# Editing an antibody Fv against ribosomal protein uL29

The target was large ribosomal subunit protein uL29 from a Bacteroidota bacterium: MKAEELRAYTMHELHQLLHQKRKELAELRYKNAQSPLSQAPSAIPALKKTIARILTVLNEKRHERS

The starting Fv, with heavy (HC) and light (LC) chains each numbered sequentially, was: VH: QVQLQESGPGLVKPSETLSLTCTVSGYSNFVIYRWGWIRQPPGKGLEWIGSISFFGTASYNPSLKTRVTISVDTSKNQFSLKLSSVTAADTAVYYCARNLDPDYTPNDDPEYGFDIWGQGTMVTVSS VL: QSALTQPPSASGSPGQSVTISCTGTSSDILLGLDVSWYQQHPGKAPKLMIYEVSKRPSGVPDRFSGSKSGNTASLTVSGLQAEDEADYYCSSRLRGFRYVFGGGTKLTVL

Predicted starting complex, target first:
């Protein structure tokens, strides 16, 4: 999800999304460790980038509030 | 070649639960896609019902949300639709379809279209 | 009611161009940056023709083109052929990975 799309979300929605994406990353790593998934080598880095974008937008919105 | 096939009962009685399964065959990157249900009443337009990720995270059409459950069984390459308390208004062709989940795409070039569809299965709600 | 509005019908003669519009009717549609278009022949599943406003999947002829201006997206079919006679649906993605389809447009080739 691009940062532009994430900026349309509220801080509350972004925190919910962040929590959900962190749970998904943990589950993807766990499933891949039990039985390697062919998509994991590309999907794990992509999901980490998505999490980083969420954190960036959350930080932007915190600065806007102050 | 990835293929999607709907299966389930074609006739459902009013007030009961409509239950369909979509089976995904061929080489599929199941993790990077969302799996959707779309319906079409006879002679009418397409209506998105909902979709689900590999991780079981579902999104639903707000008009159906109280009656719909979508689930995924990644060990069987299947995802399912349950629609409760059906009426004649739920009579439609039901399609399963795939679209890319941009959260798992390594590039910033998202592809949001439903690129692969099942053949569709007619479900009639009748006494 | 759909949050995307399409004309119920459109027509053109072979070799001409036809444009089908898709207009967002709520603020949620203005957040949907991606518009896709589907072609559906009678008794068949929809086929993706355009995604991300103007991009074509592999195998879709370049006589199908898409554009957007304001809250209106357009599908243009140039060099109209008899096989283009079908129903056409626009779709947009909303927040929370929700989707909406337009009401559909029946394209008749005269």
């Amino acid at each position: 999800m691009k940062a532009e799309e994430l900026r349309a979300y509220t801080m509350h929605e972004l925190h919910q999304l962040l929590h959900q994406k962190r749970k998904e990353l943990a589950e993807l790593r766990y499933k891949n460790a039990q039985s390697p998934l062919s998509q994991a080598p590309s999907a794990i880095p992509a999901l980490k980038k998505t999490i980083a974008r969420i954190l960036t937008v959350l930080n932007e919105k915190r600065h806007e509030r102050s | 070649q990835v293929q999607l096939q709907e299966s389930g009962p074609g006739l459902v009685k009013p007030s009961e639960t409509l239950s369909l399964t979509c089976t995904v065959s061929g080489y599929s990157n199941f993790v990077i896609y969302r799996w959707g249900w779309i319906r079409q009443p006879p002679g009418k337009g397409l209506e998105w019902i909902g979709s689900i990720s590999f991780f079981g995270t579902a999104s639903y059409n707000p008009s159906l949300k109280t009656r719909v459950t979508i689930s995924v069984d990644t060990s069987k390459n299947q995802f399912s639709l349950k629609l409760s308390s059906v009426t004649a208004a739920d009579t439609a062709v039901y399609y399963c379809a795939r679209n890319l989940d941009p959260d798992y795409t390594p590039n910033d070039d998202p592809e949001y279209g439903f690129d692969i569809w099942g053949q569709g299965t007619m479900v009639t709600v009748s006494s | 009611q759909s949050a995307l509005t399409q004309p119920p019908s459109a027509s053109g003669s072979p070799g001409q161009s036809v444009t089908i519009s898709c207009t967002g009717t709520s603020s949620d549609i203005l957040l949907g940056l991606d518009v896709s278009w589907y072609q559906q022949h009678p008794g068949k599943a929809p086929k993706l023709m355009i995604y991300e406003v103007s991009k074509r999947p592999s195998g879709v002829p370049d006589r199908f083109s898409g554009s957007k201006s304001g809250n209106t997206a357009s599908l243009t079919v140039s060099g109209l052929q008899a096989e283009d006679e079908a129903d056409y649906y626009c779709s947009s993605r909303l927040r929370g990975f929700r989707y909406v389809f337009g009401g559909g447009t029946k394209l008749t080739v005269l």

Every structure and every effect on binding described here was predicted by computation rather than measured.

## Trial 1: HC Phe55Leu and LC Arg95Pro

HC Phe55 lay against target Glu24, Glu27 and Leu28, while LC Arg95 touched target Ala8 and Tyr9 and formed a salt bridge with Glu13. Applied to the starting design, the edits were predicted to be roughly binding-neutral, so the start remained the current lead.

HC Leu55 kept the same neighbors and added target Lys31, whereas LC Pro95 retained only target Tyr9. The remaining nonpolar contacts apparently sufficed.

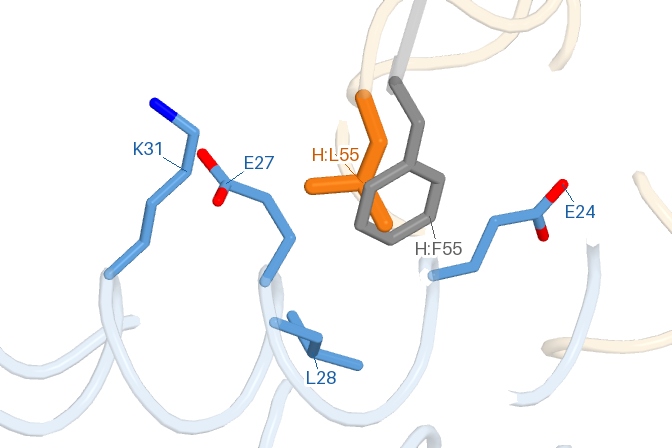
HC Phe55Leu, old side chain gray and new orange, beside target Glu24, Glu27, Leu28 and Lys31 in blue. The close-ups each come from a single predicted structure, whose polar contacts are dashed; the discussion ignores those that don't recur across predictions.

## Trial 2: HC Tyr104Arg and LC Gly96Asp

HC Tyr104 hydrogen-bonded to target Glu24 and rested against Leu47; the LC Gly96 backbone bonded to target Tyr9. Computed against the current lead, the outcome was negative for binding, and both edits were dropped.

HC Arg104 paired with target Glu24 but left Leu47 and approached the positive Lys21. LC Asp96 lost the backbone bond. These costs probably outweighed the new salt bridge.

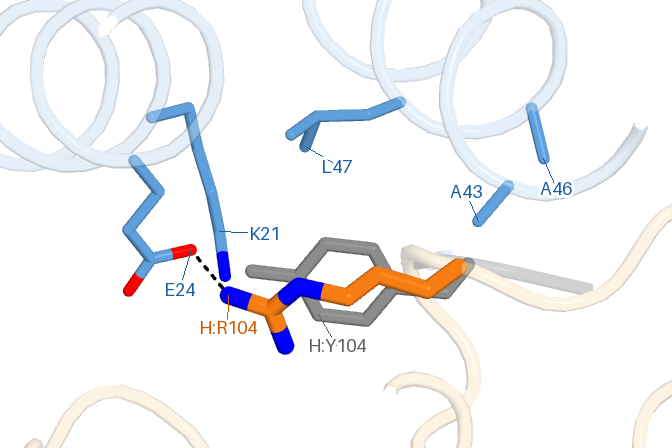
HC Tyr104Arg with target Lys21, Glu24 and Leu47.

## Trial 3: HC Tyr104Leu and HC Pro106Asp

The binder was altered at HC Tyr104, which touched target Glu24 and Leu47, and HC Pro106, which grazed target Ala46. Its predicted grip tightened, and this design became the current lead.

HC Leu104 gave up the hydrogen bond but stayed against target Leu47, and HC Asp106 formed a salt bridge with target Lys49. A compact hydrophobic fit, the charge pair or both may have helped.

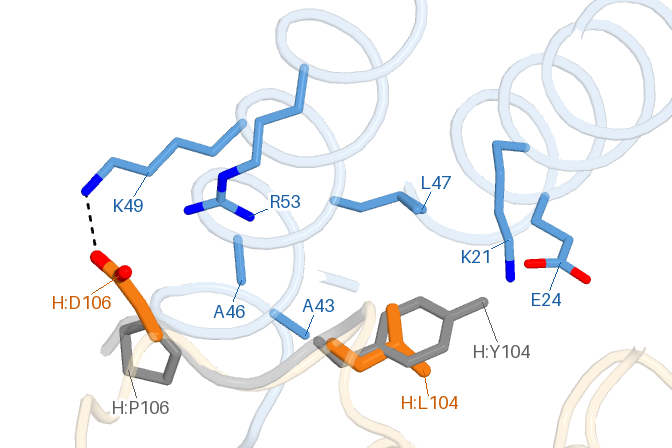
HC Tyr104Leu and Pro106Asp with target Glu24, Ala46, Leu47 and Lys49.

## Trial 4: HC Tyr27His and HC Phe30Tyr

HC Tyr27 brushed target Ser38, and the HC Phe30 backbone hydrogen-bonded to target Gln39. The model suggested that the edits left affinity lower than before, and they were discarded.

Neither new residue held a lasting contact, and HC Ile32 also left target Gln39. The original rings may have supported the shape of CDR-H1.

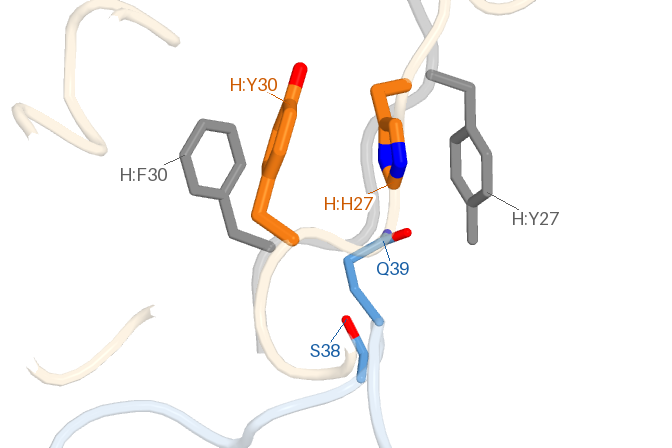
HC Tyr27His and Phe30Tyr with target Ser38 and Gln39.

## Trial 5: HC Phe55Arg and HC Asp108Asn

HC Phe55 covered target Glu24, Glu27 and Leu28; HC Asp108 had no stable partner in the current lead. Once the edits were introduced, the predicted interaction weakened sharply, and neither was kept.

The binder could not be placed reliably, so contacts offered no explanation.

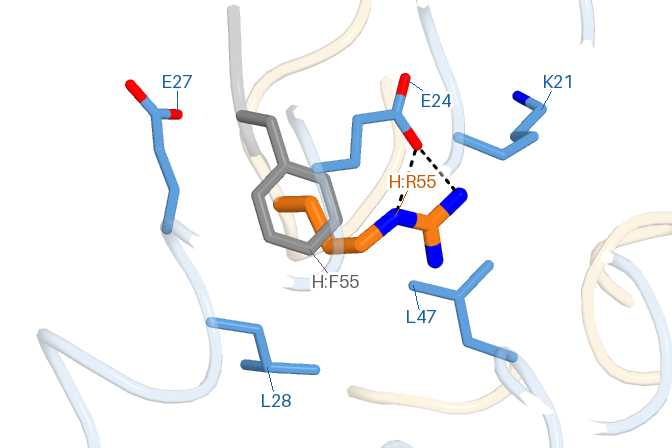
HC Phe55Arg with target Glu24, Glu27 and Leu28.

## Trial 6: HC Asn29Ser and HC Pro102Lys

HC Asn29 hydrogen-bonded to target Gln39 through side chain and backbone, and HC Pro102 shared a backbone bond with target Met1. The prediction made this pair a loser for binding, and it was set aside.

HC Ser29 touched target Gln39 without bonding, HC Ile32 slipped off it, and HC Lys102 released target Met1. Loosening either loop could have explained the decline.

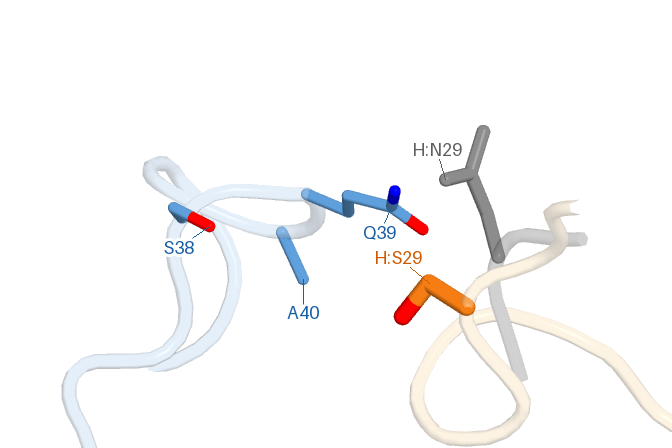
HC Asn29Ser with target Ser38, Gln39 and Ala40.

## Trial 7: HC Phe55Trp and LC Arg93Glu

HC Phe55 sat against target Glu24, Glu27 and Leu28, and LC Arg93 formed a salt bridge with target Glu5. Applied to the current lead, the edits strongly disfavored predicted binding and were rejected.

HC Trp55 added a hydrogen bond to target Glu27, but the salt bridge vanished, the binder shifted, and HC Thr57 lost contacts with target Gln20 and Glu24. Charge reversal and extra bulk were both plausible causes.

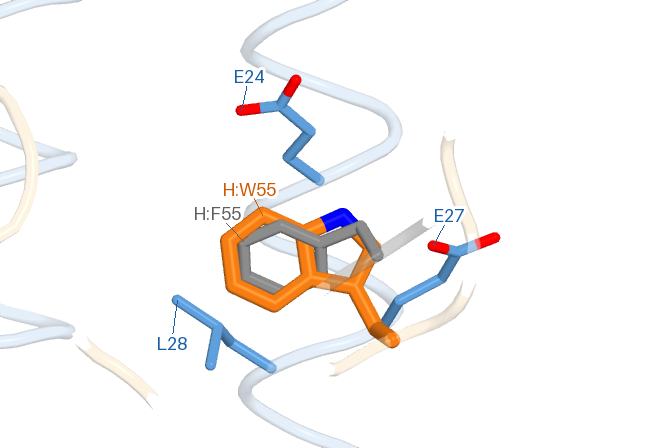
HC Phe55Trp with target Glu24, Glu27 and Leu28.

## Trial 8: HC Leu104Asp and LC Leu31Val

HC Leu104 leaned on target Leu47, while LC Leu31 made no consistent contact. Computed against the current lead, the outcome was strongly negative for binding, and the edits were dropped.

HC Asp104 disengaged, LC Val31 only skimmed target Glu5 and Ala8, and hydrogen bonds to target Glu24 and Tyr9 disappeared elsewhere. A carboxylate, costly to strip of water, probably suited the nonpolar patch poorly.

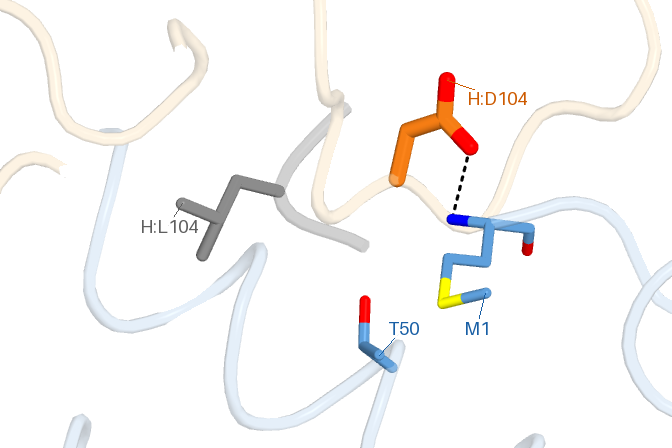
HC Leu104Asp with target Met1 and Thr50, the old binder overlaid on the new pose.

## Trial 9: HC Ser53Asp and HC Asp106Asn

The binder was altered at HC Ser53, which lightly touched target Glu24, and HC Asp106, the partner of target Lys49. Its modelled grip stayed about as it was, and the current lead stood.

HC Asp53 put negative charge beside target Glu24, HC Asn106 lost the salt bridge, and HC Thr57 shed contacts, while HC Val31 gained target Leu37. The contacts did not explain why this cost so little.

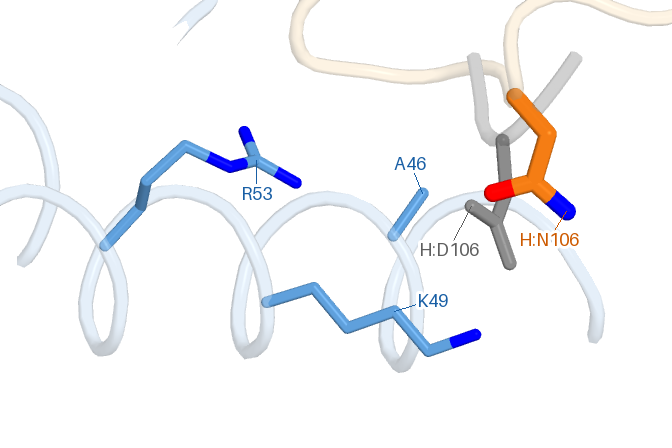
HC Asp106Asn with target Ala46, Lys49 and Arg53.

## Trial 10: HC Ile32Asn and HC Pro102Gln

HC Ile32 rested on target Gln39, and the HC Pro102 backbone bonded to target Met1. The model suggested that the edits left affinity far lower, and they were not kept.

Both contacts disappeared, and HC Asp103 lost packing against target Lys21 and Thr50. Rigid proline may have held CDR-H3 in position, although removing isoleucine could also have mattered.

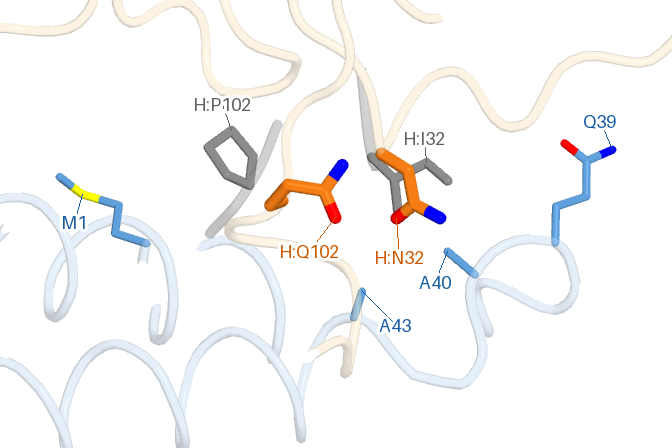
HC Ile32Asn and Pro102Gln with target Met1, Gln39 and Ala40.

## Trial 11: HC Val31Leu and LC Gly96Met

HC Val31 touched target Gln39 and bonded to it through its backbone; the LC Gly96 backbone bonded to target Tyr9. Once the edits were introduced, the predicted interaction strengthened, and both entered the current lead.

HC Leu31 lost its hydrogen bond but reached target Leu28. LC Met96 kept its bond and settled against target Tyr9 and Glu13. Longer hydrophobic side chains likely filled unused space, though their contributions could not be separated.

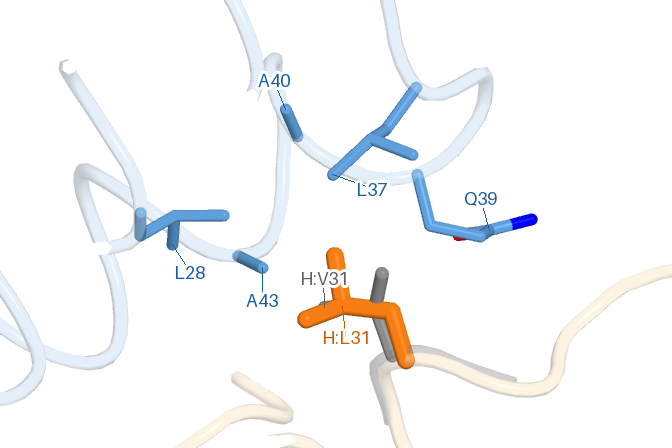
HC Val31Leu with target Leu28, Gln39 and Ala43.

## Trial 12: HC Ser28Tyr and LC Leu33Phe

HC Ser28 had no regular partner, and LC Leu33 lay against target Glu4. The prediction made the pair about neutral for binding, and it was not adopted.

HC Tyr28 remained unengaged, LC Phe33 moved to target Glu5, and LC Phe97 left target Lys21. The extra bulk seemed merely to rearrange contacts.

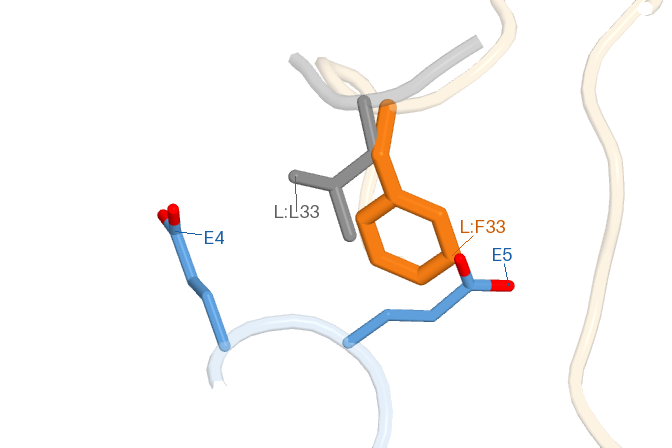
LC Leu33Phe with target Glu4 and Glu5.

## Trial 13: HC Ser53Asn and LC Arg95Pro

HC Ser53 grazed target Glu24, while LC Arg95 touched target Tyr9 and paired with Glu13. Applied to the current lead, the edits favored predicted binding and were carried forward.

HC Asn53 hydrogen-bonded to target Glu24. LC Pro95 gave up the salt bridge but kept target Tyr9, and LC Met96 reached target Leu17. The same proline had accompanied no gain in trial 1, hinting that the amide helped, but the surrounding sequence differed.

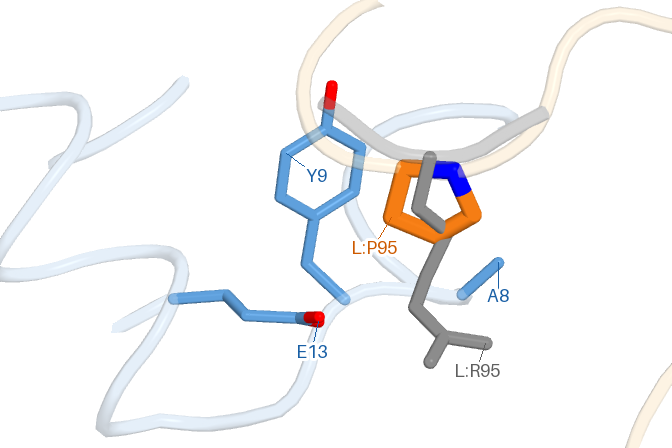
LC Arg95Pro with target Ala8, Tyr9 and Glu13.

## Trial 14: HC Leu31Tyr and LC Arg93Glu

HC Leu31 nestled among target Leu28, Gln39 and Ala43, and LC Arg93 paired with target Glu5. Computed against the current lead, the outcome was strongly negative for binding, and the edits were rejected.

HC Tyr31 exchanged target Leu28 and Ala43 for Leu37, and LC Glu93 faced the like-charged target Glu5. The parallel with trial 7 implicated the charge reversal, although neither trial isolated it.

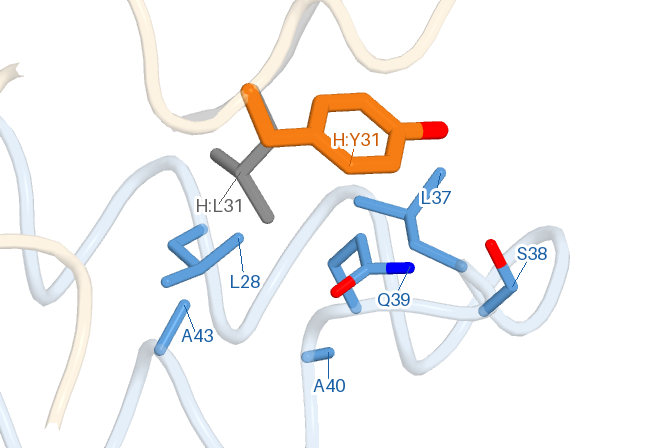
HC Leu31Tyr with target Leu28, Leu37, Gln39 and Ala43.

## Trial 15: HC Asp106Ser and LC Arg93Lys

The binder was altered at HC Asp106 and LC Arg93, which formed salt bridges with target Lys49 and Glu5, respectively. Its predicted grip was essentially unchanged, and the current lead stood.

LC Lys93 preserved its bridge, while HC Ser106 only brushed target Ala46. Lysine apparently could replace arginine, and the bridge to target Lys49 again seemed dispensable.

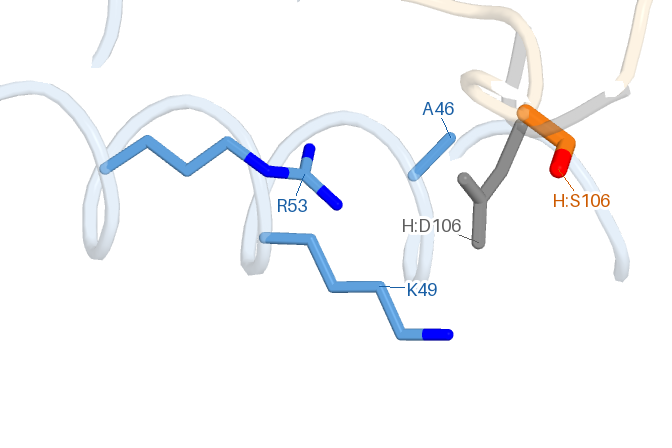
HC Asp106Ser with target Ala46, Lys49 and Arg53.

## The resulting design

The best design combined HC Val31Leu, Ser53Asn, Tyr104Leu and Pro106Asp with LC Arg95Pro and Gly96Met. It was predicted to bind far better than the start, with a confidently modelled interface.

Its sequence was: VH: QVQLQESGPGLVKPSETLSLTCTVSGYSNFLIYRWGWIRQPPGKGLEWIGSINFFGTASYNPSLKTRVTISVDTSKNQFSLKLSSVTAADTAVYYCARNLDPDLTDNDDPEYGFDIWGQGTMVTVSS VL: QSALTQPPSASGSPGQSVTISCTGTSSDILLGLDVSWYQQHPGKAPKLMIYEVSKRPSGVPDRFSGSKSGNTASLTVSGLQAEDEADYYCSSRLPMFRYVFGGGTKLTVL

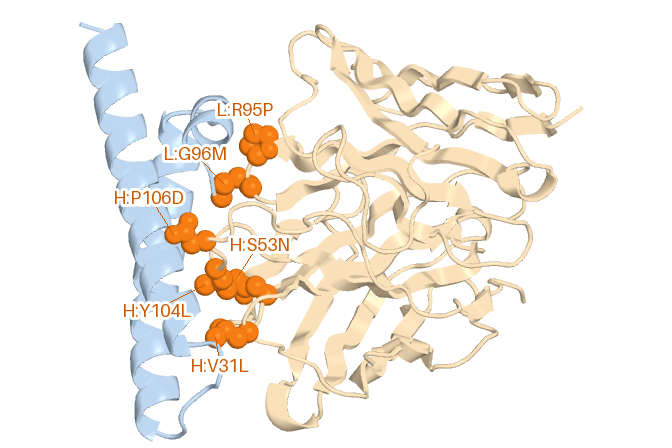
The whole complex, target pale blue and binder pale orange, with side chains that differ from the start as orange spheres.

## What the target wanted from a binder

Because edits came in pairs, these preferences remained inferences. The predictions favored aliphatic side chains on the target's helices: HC Leu31 at target Leu28 and Ala43, HC Leu104 at target Leu47, and LC Met96 at target Tyr9 and Leu17. Phenylalanine or leucine served at HC 55.

They also favored a positive LC 93 opposite target Glu5, an amide at HC 53 beside target Glu24, and retaining HC Asn29 and Ile32 around target Gln39. HC Pro102 held target Met1, next to the salt bridge from HC Asp103 to target Lys21, while HC 106 tolerated several small polar residues.

The changes to avoid, each seen in designs with weaker predicted binding, were a charge at HC 104, an acid at LC 93 or 96, arginine or tryptophan at HC 55, tyrosine at HC 31, replacement of HC Pro102, and edits that loosened CDR-H1 from target Gln39.